Q: The target is a putative carboxymuconolactone decarboxylase: MSIKKSAQNAHATLLEKTDPEALERINHFAFDEVQRDVDLPDRTKMLSTLAYLLGMQGIDEYKIMLPVALDNGVTPVEAKEVLYQSVDYLGLGRVFPFFKATNDVLLARGVELPLEGQATTTMEDRLEKGEETQIRLFGLQMKDFAKKGIINKWLVDNCFGDYYTRKGLSDNDREMITFCYLAAQGGCEPQLLSHAQANIKLGNDKDFLMKVIEQNVPFIGYPRSLNAVRIVNEADQKVNGKD

The starting minibinder is: GALEKLKQQVRDVYEEFKGSDDAADIKEAYDDYKVRAAKAKTLKELQDAIMAVIEKYLKGMGPAGRKFLMAIVDVAHDAQKANGLLNSDFDNPP

All structures and outcomes here come from computation, not from experiment.

Would the M51W variant be a stronger or a weaker candidate for binding?

A: Stronger, the predictions suggest, and it becomes the current lead. On binder helix 3, M51 rests against target I135, G139 and L140. Tryptophan keeps the latter two contacts, reaches target F138 and K201, and hydrogen-bonds to the backbone of I135 and R136. Its broad ring and NH donor probably suit this patch of greasy side chains and available backbone.

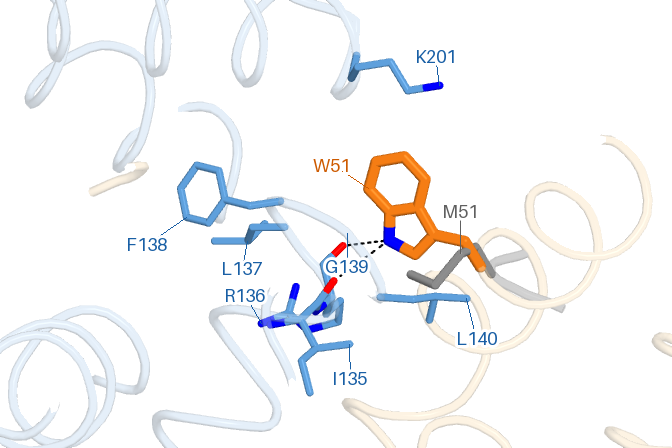
M51W, with the old side chain gray, the new one orange, and target residues including I135, R136 and L140 blue. Here and below, any dashes link polar atoms that lie close in one sampled model; some don't hold up in repeat predictions, and the text doesn't count them.

Q: How would H77Q with N92Y change engagement with the target?

A: The pair is predicted to weaken it, so neither is kept. On binder helix 4, H77 touches target Q141, K143 and D144, whereas glutamine holds only K143, adding a hydrogen bond to its backbone. In the binder's tail, Y92 meets target P190 and makes a backbone hydrogen bond to S194. Histidine's wider coverage may matter more, but either swap could be responsible.

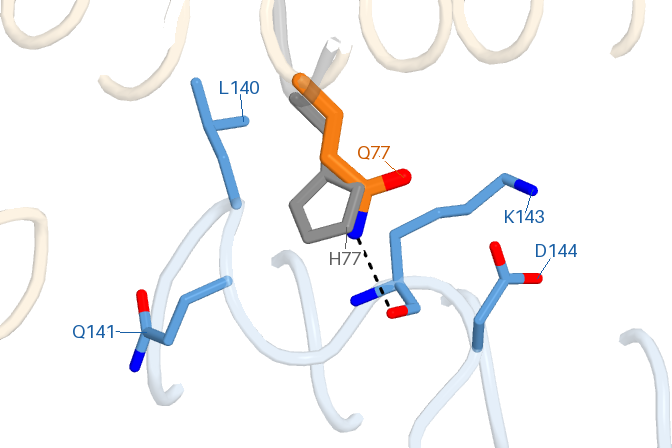
H77Q beside target Q141, K143 and D144.

Q: Does A76L with L86A improve binding?

A: No, a large regression is predicted, with no reliable placement of the binder. A76 on helix 4 only grazes target L140, while the binder's loop residue L86 leans on target Q141. Leucine might crowd the first spot, and alanine might leave the second uncovered.

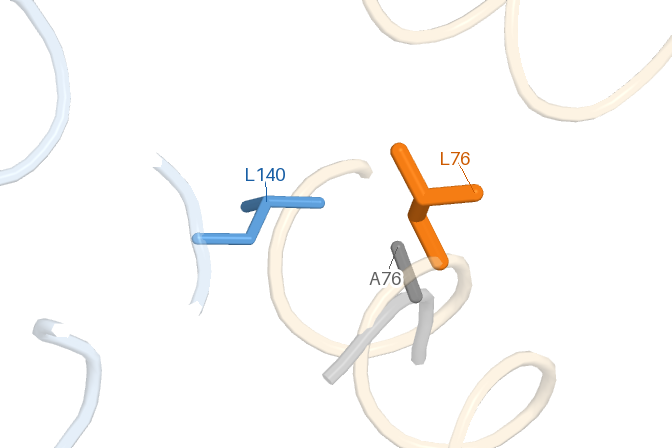
A76L next to target L140.

Q: If W51I and V73K were the only differences from the current lead, would binding stay the same?

A: No, it is expected to fall sharply, and the bound arrangement becomes uncertain. Isoleucine lacks the side-chain donor that binder W51 offers the target backbone. On helix 4, V73 sits against target I135, L140 and K143, so lysine would bring a charge among hydrophobic groups and another lysine. Either swap could plausibly hurt.

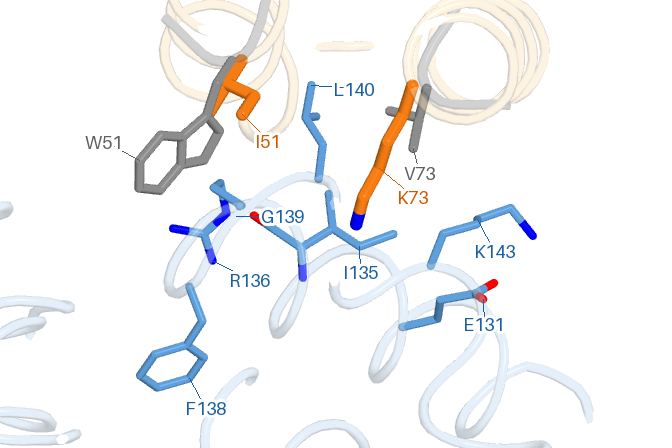
W51I and V73K laid onto the earlier design's pose, near target I135, L140 and K143.

Q: Are H77K and P94V tolerated without loss of affinity?

A: No, predicted affinity drops. Binder K77 gives up target Q141 but forms a salt bridge with D144 and a hydrogen bond to the K143 backbone. At the binder's tip, P94 nestles against target F138, F160 and H195. Valine keeps the phenylalanines, adds M142 and bonds through its backbone to target Y89 and H195. These apparent gains leave the decline unexplained.

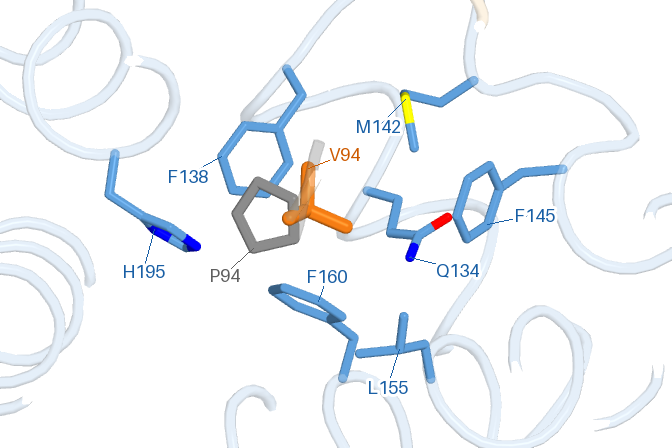
P94V among target F138, M142, F160 and H195.

Q: Would I54Y with D89P make a stronger or a weaker candidate?

A: Much weaker, it seems, as no convincing complex is predicted. I54 on binder helix 3 skims target I135, R136 and L140, and binder D89 has no lasting target contact. Tyrosine may be too bulky, or proline may bend the tail unfavorably, but the contacts cannot settle it.

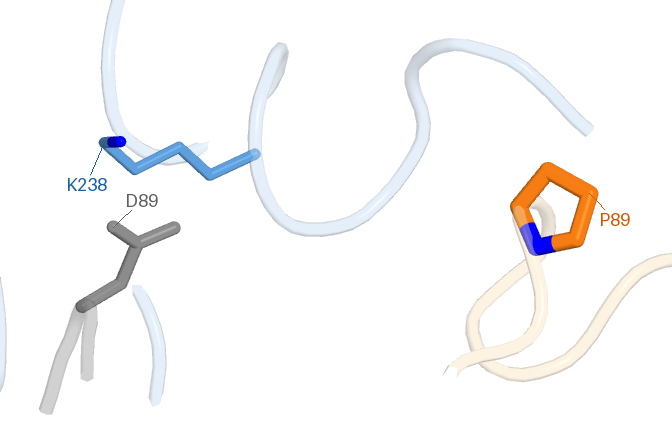
D89P laid onto the earlier design's pose, with target K238.

Q: How would E55S with F90D change engagement?

A: They strengthen modelled engagement, and both join W51 in the current lead. On binder helix 3, E55 hardly reaches target R136, whereas the short serine hydrogen-bonds to its backbone. In the tail, position 90 trades target Q197 for Q141, while binder W51 exchanges contact with target F138 for R136. Helix 3 may sit more snugly, though neither swap can be credited alone.

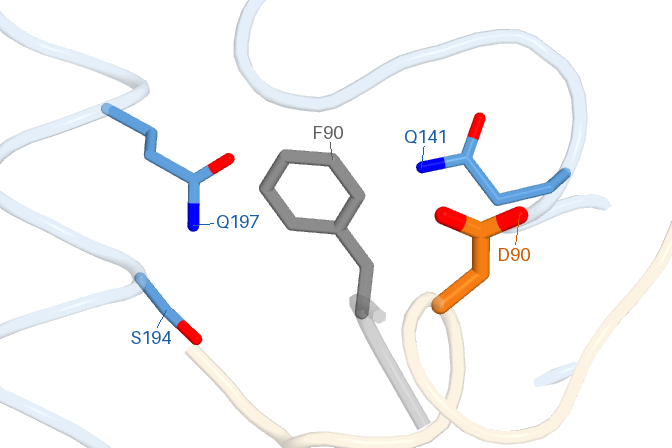
F90D with target Q141, S194 and Q197.

Q: Does A76L by itself improve binding?

A: No, computed binding is far worse, again without a dependable bound structure. Binder A76 lies at the edge of target L140, probably with little room for more bulk. This swap could therefore account for the earlier loss alongside L86A, whose own effect remains unknown.

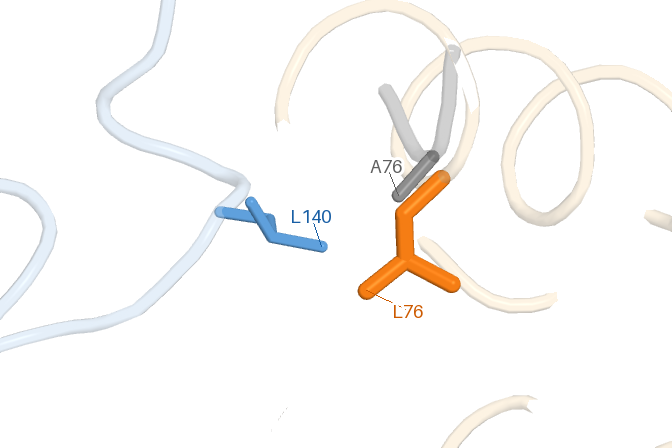
A76L and target L140.

Q: With only V73L and D91Q changed, would binding remain the same?

A: No, it is predicted to decrease greatly, and the binder finds no well-defined position. Leucine may disturb the fit of binder V73 against target I135, L140 and K143. Neutral glutamine also cannot keep the salt bridge between the tail's D91 and target K148.

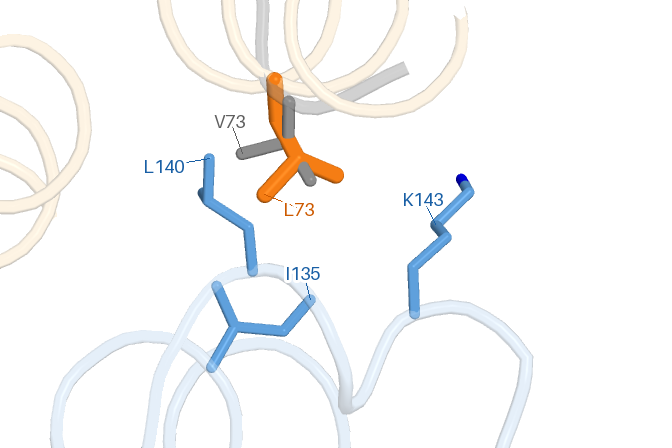
V73L facing target I135, L140 and K143.

Q: Is H77D tolerated without loss of affinity?

A: No, affinity is expected to fall. Binder H77 lies against target Q141 and K143. Aspartate keeps only K143 and puts a negative charge near target D144, so both repulsion and reduced coverage may contribute.

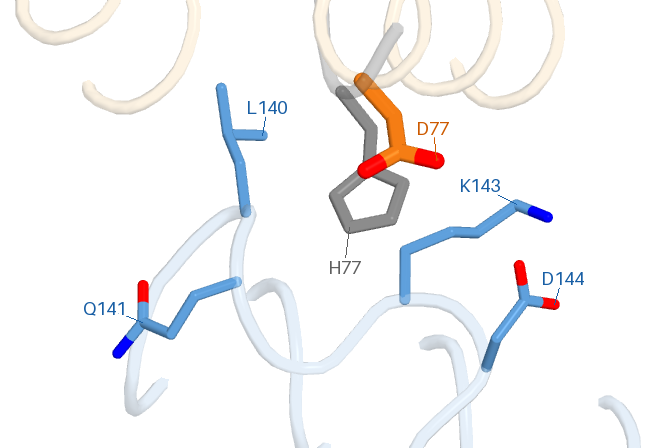
H77D near target Q141, K143 and D144.

Q: Would W51Y with R66H be a stronger or a weaker candidate?

A: Far weaker, by prediction. Binder Y51 still bonds to the target R136 backbone and touches G139 and L140, but loses the I135 hydrogen bond and the K201 contact. On binder helix 4, R66 forms salt bridges with target E128 and E132, which histidine reduces to a simple contact and a hydrogen bond. Both swaps may loosen the hold.

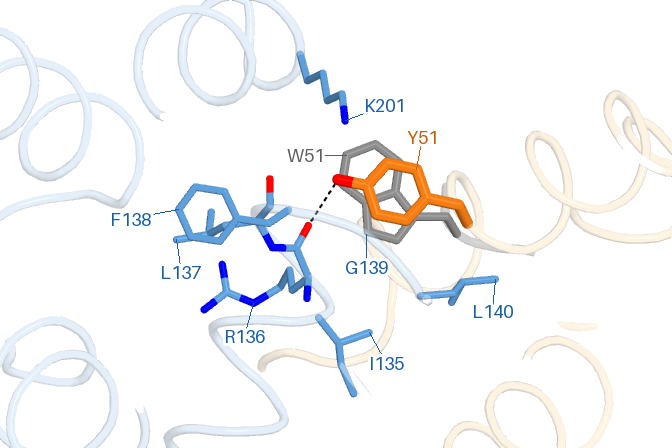
W51Y with target I135, R136, L140 and K201.

Q: How would Q47L with Q80M change engagement?

A: They are predicted to strengthen it, and both enter the current lead. On binder helix 4, Q80 only brushes target L140 and Q141, while methionine settles against both. Position 47 on helix 3 stays at the fringe of target L140. Better hydrophobic cover from M80 is a likely explanation, though its effect is not isolated.

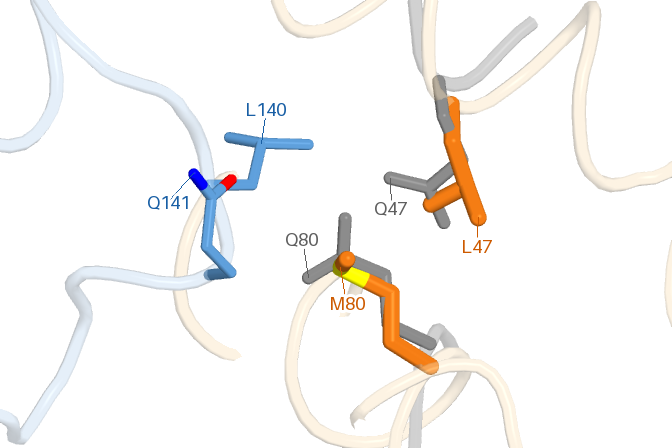
Q80M and Q47L with target L140 and Q141.

Q: Does H77R represent an improvement?

A: No, a large predicted regression. Arginine keeps histidine's contact with target K143 and adds a hydrogen bond to its backbone, while binder R66 comes against target K129. Closeness between positive charges may cost something, but the contacts do not explain so large a drop.

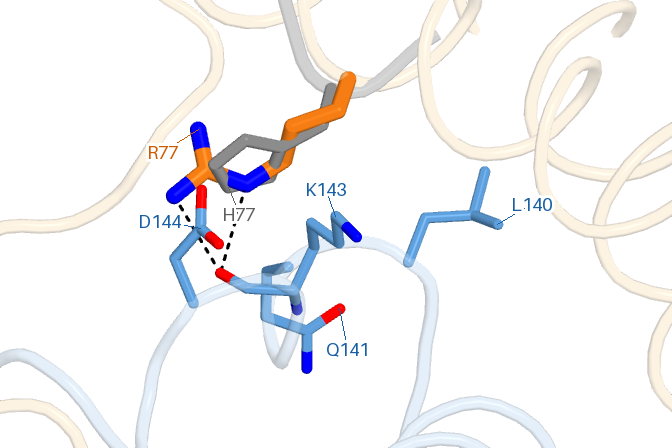
H77R beside target Q141, K143 and D144.

Q: If R66G and M80R were the only differences, would binding hold steady?

A: No, modelled binding falls steeply. Glycine removes the salt bridge from binder R66 to target E132 and may destabilize helix 4. Binder R80 keeps target Q141 but lets go of L140, and binder I50, L58 and M70 also lose contacts. The damage could come from either site.

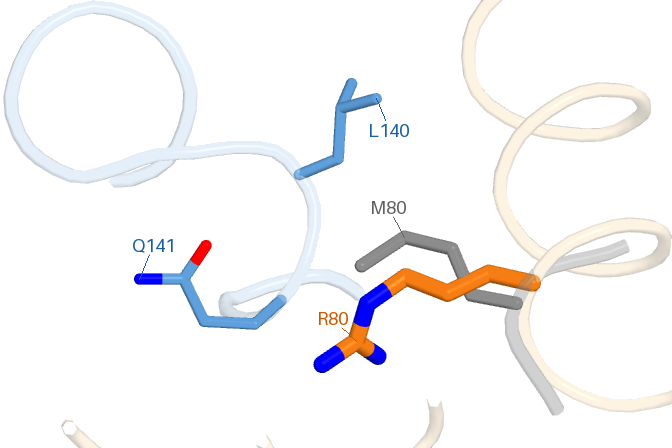
M80R next to target L140 and Q141.

Q: Is V73L alone tolerated without loss of affinity?

A: No, much of the predicted affinity is lost. Leucine touches target I135, L140 and K143 just as valine does. Around it, binder L47 gains target L140, but binder I50 loses it and binder M70 loses target I135. The longer side chain may wedge the surfaces apart.

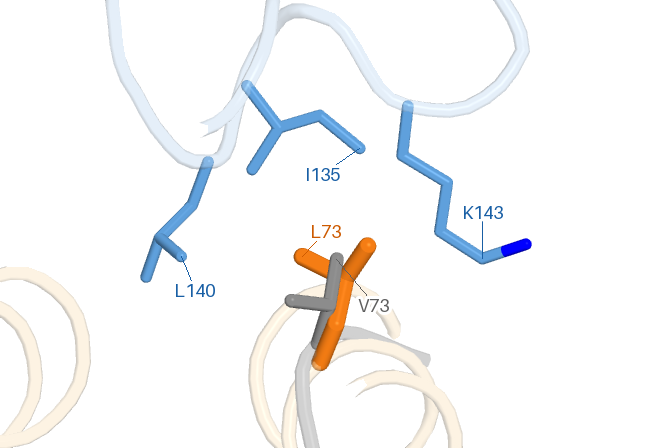
V73L among target I135, L140 and K143.

Q: Which design comes out best overall?

A: The one carrying Q47L, M51W, E55S, Q80M and F90D. It is predicted to bind far better than the start, with a confidently modelled interface.

Its sequence is: GALEKLKQQVRDVYEEFKGSDDAADIKEAYDDYKVRAAKAKTLKELLDAIWAVISKYLKGMGPAGRKFLMAIVDVAHDAMKANGLLNSDDDNPP

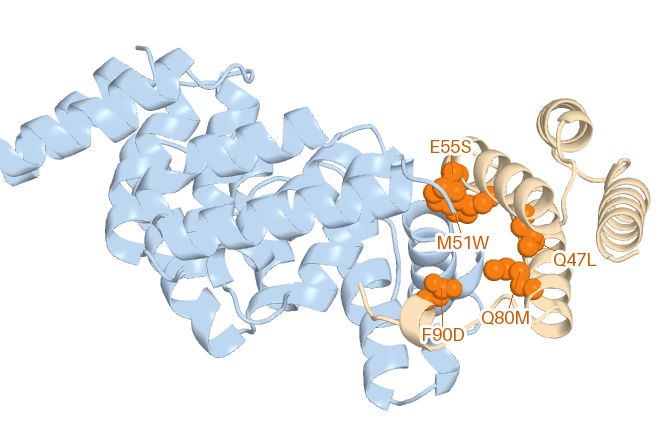
The whole final complex, with the target pale blue, the binder pale orange and side chains that differ from the start as orange spheres.

Q: What does this target want from a binder?

A: The predictions favor close hydrophobic cover of target I135 and L140, supplied by binder I50, W51, M70, V73 and M80, with W51 and S55 hydrogen-bonding to the target backbone. Salt bridges flank this core, from binder R66 to target E132, binder D74 to target K143 and binder K59 to target D171. In the tail, L86 covers target Q141, P93 meets target F145, and P94 fits among target F138, M142, F160 and H195.

They also favor keeping the binder's compact V73 and A76, since leucine at either position is very costly, and histidine at 77 over aspartate or arginine. Variants that replace W51, give up R66 or put a positive charge at 73 or 80 fare poorly too, although that evidence comes only from paired swaps.